Substitutions in a minibinder against B1L550

The target was the protein with UniProt accession B1L550, or possibly one domain of it. Its binding site combined the face of a helix, a strand and several loops.

Target sequence: MRLPEELLERARDIHSEAPSHRIKLDRVGSFGLKVPVEFKGFLLLAEADVWVSLPEGRRGVDLSRQVEAIYELSNPPKDPFSLCREAAISLLEKLNYADSSGVSIRFDAPLQDGESLKYYGVEISSIASDEIINKIRVEILGMTACPCTAELIRAYKSSEIAATHTQRSLGILEVSTKAEHPDPDKLASIIERAMSSPLRTYTKRPDEGGLVIRSLSNARLAEDVVREMIHLFLEEFGHLPEDTHILAAVRSMESVHMHDIYAERSFSLDEIRKEISSH

Starting binder, 89 residues: SEFTVEAERNGVRVTITVTRDGEEIRVTVEIEKDGKRIRFLYTFTSPEELEKALKEIERIIRLFGADPEEVKRLIEEARRLAEEILERL

Backbone model:
Amino acid sequence: MRLPEELLERARDIHSEAPSHRIKLDRVGSFGLKVPVEFKGFLLLAEADVWVSLPEGRRGVDLSRQVEAIYELSNPPKDPFSLCREAAISLLEKLNYADSSGVSIRFDAPLQDGESLKYYGVEISSIASDEIINKIRVEILGMTACPCTAELIRAYKSSEIAATHTQRSLGILEVSTKAEHPDPDKLASIIERAMSSPLRTYTKRPDEGGLVIRSLSNARLAEDVVREMIHLFLEEFGHLPEDTHILAAVRSMESVHMHDIYAERSFSLDEIRKEISSH
Amino acid sequence: SEFTVEAERNGVRVTITVTRDGEEIRVTVEIEKDGKRIRFLYTFTSPEELEKALKEIERIIRLFGADPEEVKRLIEEARRLAEEILERL
């Protein structure tokens, strides 16, 4: 049922009124929107959040205009990074009472894995005000092998047994920058290369054995996985603006424990360069 | 080196600054309308990346209602400057 449009002339514009309590709000938006995106030739269903700031003198946000802004830009489906940045800027332009806007987009990114695909998690955001801050978080599983247990077993049965516990570990790289979003495949590659071995969707016994041997030969502490991620990140992305902020982390689902192990470092490019140059 | 191209029409001011940073090109865009200002940047090393960036910049500028002919002029000038820097690299 569609109501008569002439009612708009008689009804109060509730959103444009002053509120009873003049308190600004930092984020008012529509969360959990389904949007189509195109990534590396794949049509993916992504989930998006959109928001704006609300000044203390305005009662409400035009929420239909928020949703309209991202959906107009998402048809036809396009690159999620361009969509994210353009939508954030469009929100700020369309909702002129706001001092800032934001968009986040989440999807599982395909990655070639032999003759099949595997997937890793991507979340991007863009926060627009007098400048734009672009953030990307990449999460991918890999295999880690414990070097402490490996050394103990070697000492117990010298050269007779090569063994240690292995487990899935979740690697995380998060980058916040004024430049455009970094390539998620490069971030995923950095995480996988820092691990003891990548995980595969499928493998046959000879290849599986090779994967296990690789992980044992490249056993790493969770702390050293994070250090390696940072080293590799600086090689690939050291050119980003100095105030670019990075978080590198590993959550290891230890096969011999009831709990996970976690290691993390956050830094700016300026900070880490000073730290490295002091040694 | 730093090169700046500017246009202002219909209450929209757009500034595009092209700079060389080592082996990379940085393009900074500033749009001002109705007292509000937004600034964003792109970095790249290849003509393919340049074209992707310029297309996105054009779409964003058009969101602000800038004059289509001035937008085309601005983008073409920014392209010319960026291509000259890429050729020297």

All structures and binding effects here were model predictions, and experiments might show something different.

At the start, the binder's fourth strand made backbone hydrogen bonds to target D130, I132 and E180, while its helix lay against target S82, E86, I89 and S90. Each candidate was built from the best design so far, the parent sequence, and compared with it.

The first candidate combined A7F in the binder's first strand with E49K and A53I in its helix. None of the old residues had a steady contact with the target. The modelled interface improved, and this became the parent sequence. The new side chains made no steady contacts either, but binder R37 and K52 gained salt bridges to target D130 and D79, respectively. The benefit may have been indirect, and no single substitution could be credited.

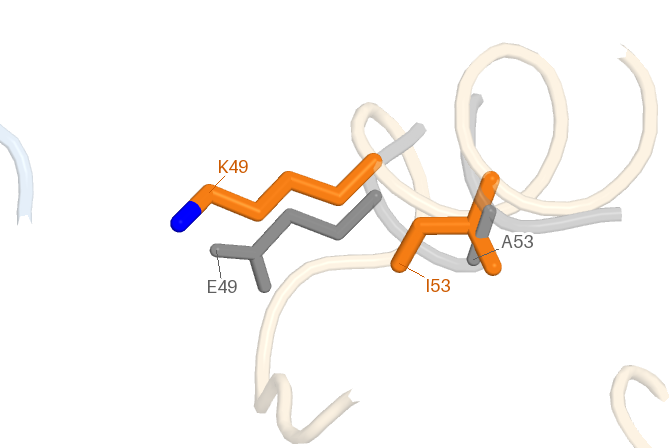
E49K and A53I, with old side chains in gray and new ones in orange; target residues, blue in the close-ups, were too distant to draw here. Only one of the repeated predictions is pictured each time, with dashes for its possible hydrogen bonds; the text counts only contacts that most of the models share.

The next candidate paired the reversion F7A with E58L in the helix, both at positions off the interface. It scored far below the parent sequence and was dropped. Neither new residue engaged the target, so the contacts left the loss unexplained.

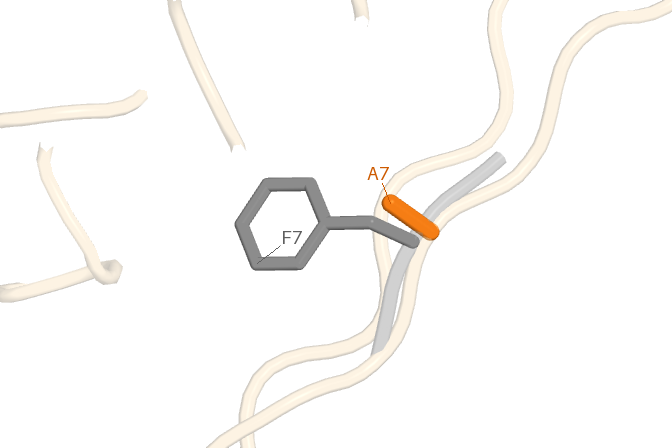
F7A, with no target residue near enough to draw.

F7A was then combined with E58A and R62A, replacing two charged helix residues that had no steady target partner. The modelled interface deteriorated slightly, and the parent sequence stayed. The alanines made no lasting contacts. Binder K49 gained a salt bridge to target E180 while binder R37 lost its bridge to target D130, possibly a mildly unfavorable exchange.

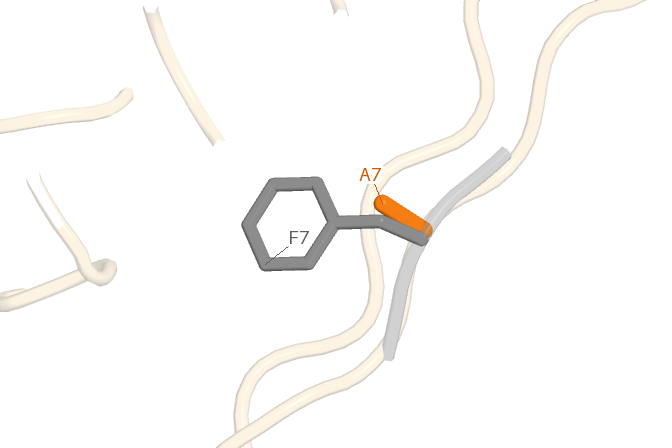
F7A, with no target residue in drawing range.

Another candidate carried V27I, K36R and L63M. Binder V27, in the third strand, was off the interface; K36, in the fourth, hydrogen-bonded to the backbone of target N96 and A98; and L63, in the helix, rested on target S90. It scored about level with the parent sequence and was not kept. R36 added a hydrogen bond to the backbone of target L92, and M63 also reached target L73 and E86. However, the salt bridges from binder R37 and K52 disappeared, perhaps offsetting those gains.

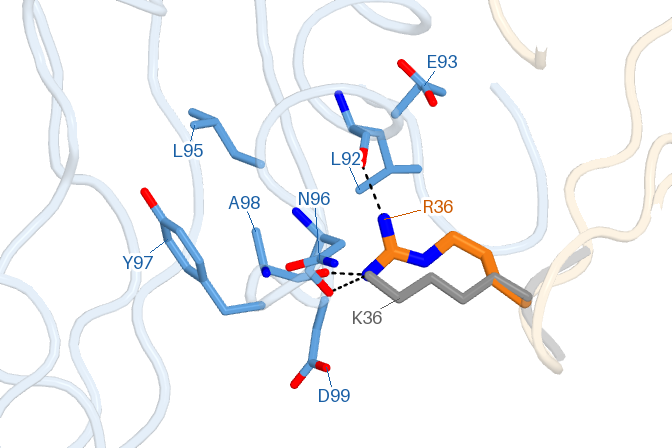
K36R beside target L92, N96, A98 and their neighbors.

Next, F7A accompanied two fourth-strand substitutions, L41E and T43R. Binder L41 had lain against target K178 and A179, and T43 had made a backbone hydrogen bond to target E180. The modelled interface deteriorated sharply, and the candidate was discarded. E41 only grazed the target. R43 reached target A179, H239 and P241 but lost the bond to E180. Trading a nonpolar contact for a negative charge near target E180 could have been costly, though the three substitutions were not separated.

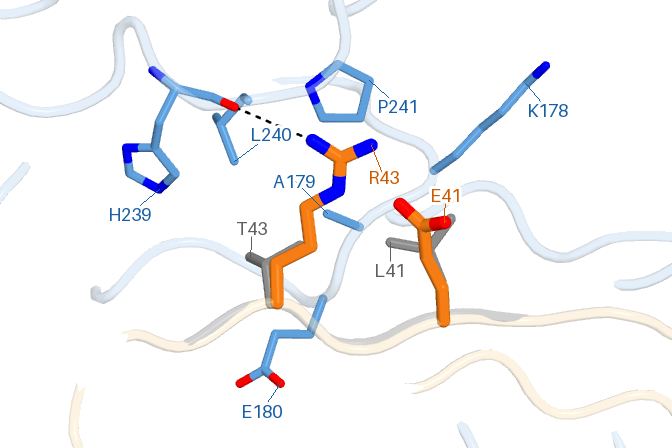
T43R and L41E with target K178, A179, E180, H239 and P241.

The following candidate joined F7A, V14I and V27I, in the binder's first three strands, where none of the old residues steadily touched the target. It scored far below the parent sequence and was set aside. Its contacts were unknown, leaving the cause open.

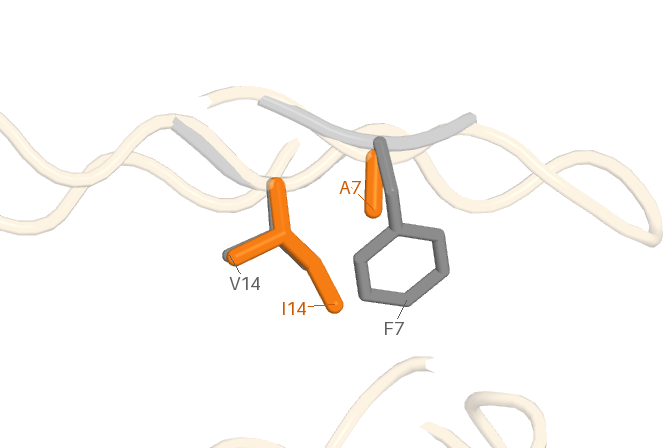
F7A and V14I, with the old binder laid onto the new pose and no target residue close enough to draw.

Then came T19E and T43V. Binder T19, in the second strand, had no target partner, while T43 held its backbone bond to target E180. The modelled interface improved slightly, and both substitutions entered the parent sequence. V43 kept that bond and settled against target A179 and H239, although binder R39 lost its backbone bond to target I132. Valine has threonine's branched, strand-friendly shape with a methyl in place of the hydroxyl, so it may have added nonpolar contact while holding the local backbone in place. A contribution from T19E remained possible.

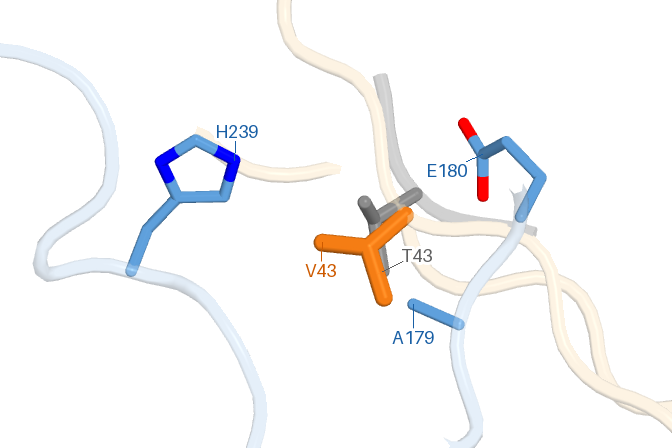
T43V among target A179, E180 and H239.

L41A was tried alone. In this parent sequence, binder L41 paired its backbone with that of target E180. The candidate scored below the parent sequence, so leucine stayed. A41 preserved the pairing and binder R39 regained its bond to target I132, but binder V43 lost contact with target A179. The leucine's bulk probably helped seat the strand against this target loop.

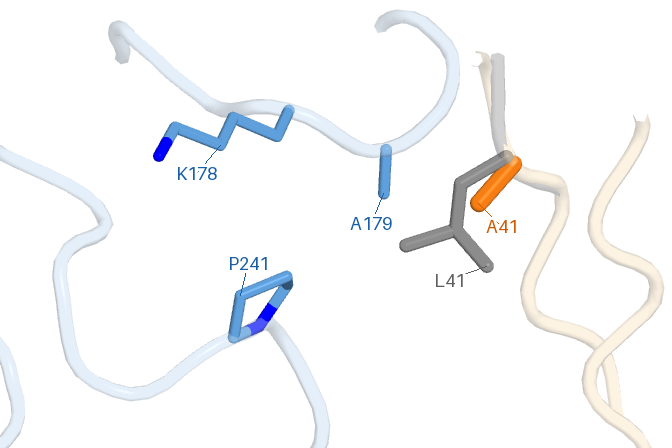
L41A with target K178, A179 and P241.

V27I and L63M were next tried as a pair, with binder V27 still off the interface and L63 on target S90. The modelled interface was rated about the same, and neither was retained. The longer, flexible methionine again reached target L73 and E86. Hydrogen bonds to target H239 and I132 appeared elsewhere, but packing against target I132 and A179 was reduced, so the changes may have cancelled.

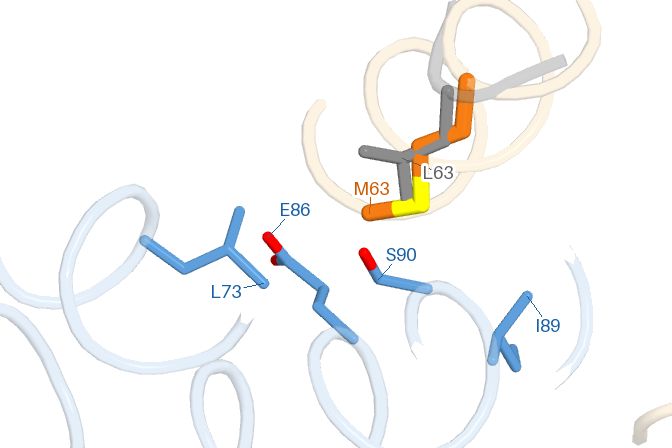
L63M with target L73, E86, I89 and S90.

Another candidate combined V14I, R20V and K36R. Binder V14 and R20, in the second strand, had no steady target contacts, and K36 hydrogen-bonded to the backbone of target N96. It scored above the parent sequence and replaced it. I14 and V20 stayed off the interface, while R36 bonded to the backbone of target L92, N96 and A98 and leaned on L92. Arginine can donate hydrogen bonds to several carbonyls at once, which plausibly suited this helix end and loop. Still, K36R had brought no net gain in an earlier combination, so the accompanying substitutions may have mattered.

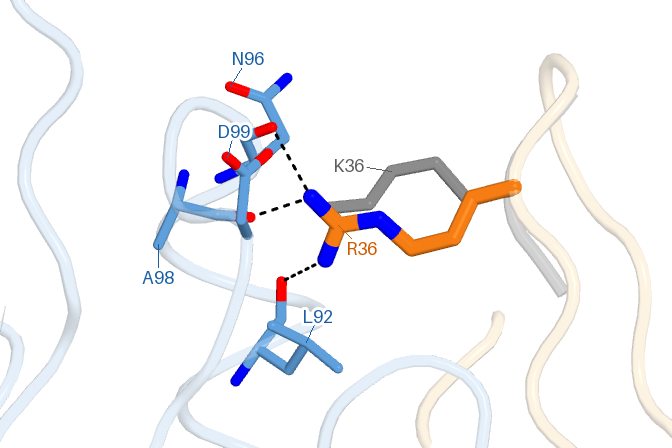
K36R with target L92, N96, A98 and D99.

E30T changed a third-strand glutamate that had no steady hold on the target. The candidate scored on a par with the parent sequence, which stood. T30 made no contact either, and a new salt bridge between binder K49 and target E180 brought no evident benefit.

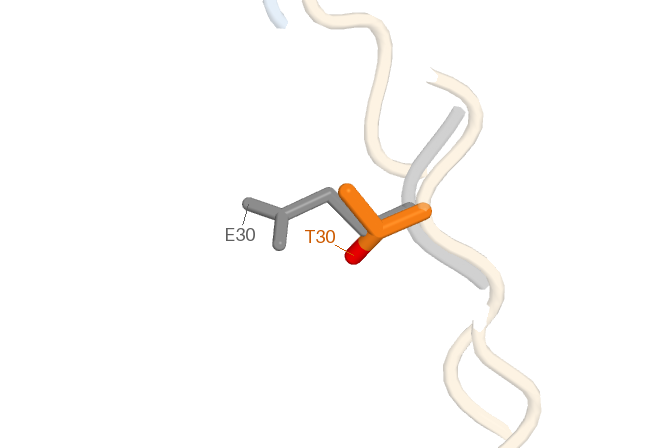
E30T, with no target residue close enough to show.

E30T was then joined by F7A and the second-strand substitution T17E, all at positions without steady target contacts. The modelled interface neither improved nor deteriorated appreciably, and the parent sequence was kept. The new residues also stayed clear of the target. Every earlier candidate with F7A had lost ground, but this one suggested that phenylalanine was dispensable, at least in this background.

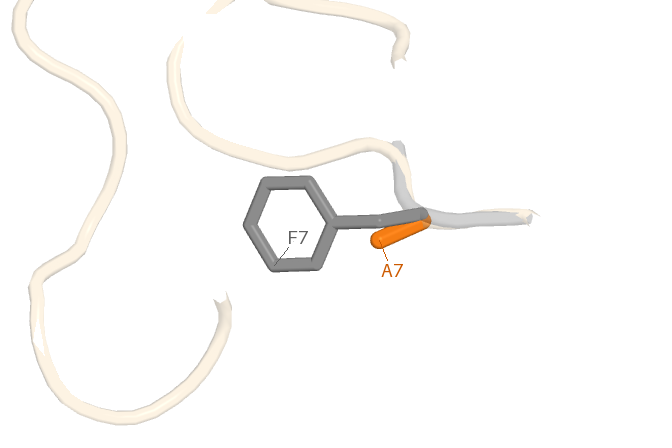
F7A, with no target residue nearby to draw.

R39Y and L63H came next. Binder R39, in the fourth strand, paired its backbone with target D130, and L63 touched target S90. The modelled interface deteriorated, and both were dropped. Y39 added a backbone bond to target I132, and H63 reached target L73 and hydrogen-bonded to E86. Meanwhile binder T45 lost contact with target H239, and binder E56 with target E86. That lost packing, or a polar ring where leucine and methionine had been tolerated, may have outweighed the new bonds.

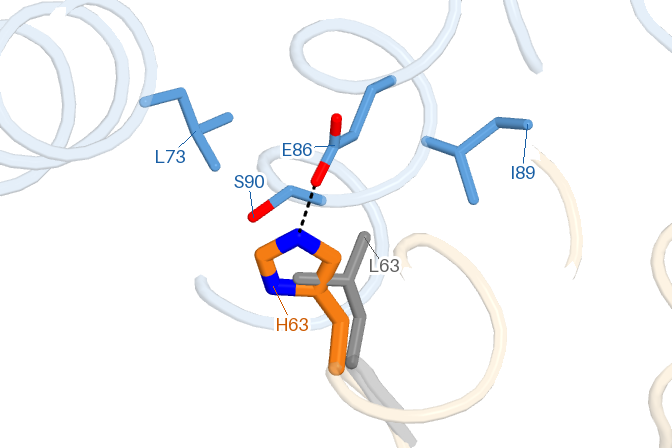
L63H with target L73, E86, I89 and S90.

E23R and F44I changed a binder loop residue with no target partner and a fourth-strand residue that only brushed target E180 and H239. The candidate scored roughly even with the parent sequence and was not adopted. Neither new residue held a contact. Target H239 exchanged binder V43 and T45 for binder E24 and R26 as partners, apparently with little net effect.

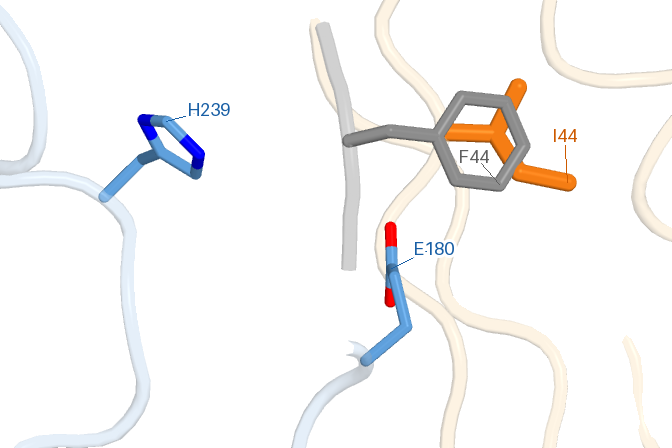
F44I with target E180 and H239.

The best design overall carried A7F, V14I, T19E, R20V, K36R, T43V, E49K and A53I. It scored far above the starting binder, and its interface was predicted with confidence.

Final sequence: SEFTVEFERNGVRITITVEVDGEEIRVTVEIEKDGRRIRFLYVFTSPEKLEKILKEIERIIRLFGADPEEVKRLIEEARRLAEEILERL

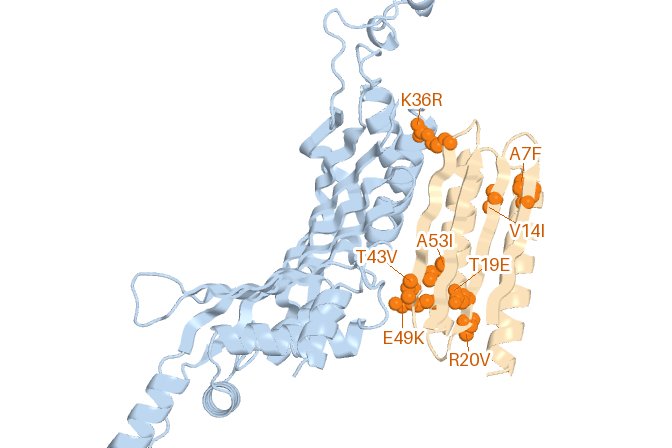
The whole final complex, with the target in pale blue, the binder in pale orange and side chains that differ from the start as orange spheres.

Taken together, the predictions favored an interface carried by the binder's fourth strand and helix. Along the strand, they favored backbone hydrogen bonds to target D130 and E180, and a bulky nonpolar leucine at binder position 41 beside target K178. With less certainty, since each arrived with other substitutions, they favored valine at 43 against target A179 and H239, and arginine at 36 facing the backbone of target L92, N96 and A98.

Binder I38, F40, I60 and F64 supplied nonpolar cover for target I89 and I132, while binder K33, K52, E56 and R59 formed salt bridges to target E93, D79, R85 and E86, respectively. None of these positions was varied. At binder position 63, methionine appeared to serve about as well as leucine.

The predictions disfavored shrinking binder L41 to alanine, as well as the combinations containing glutamate at 41 with arginine at 43, or tyrosine at 39 with histidine at 63. Extra contacts alone did not ensure better predicted binding, and positions away from the target were not always safe to change.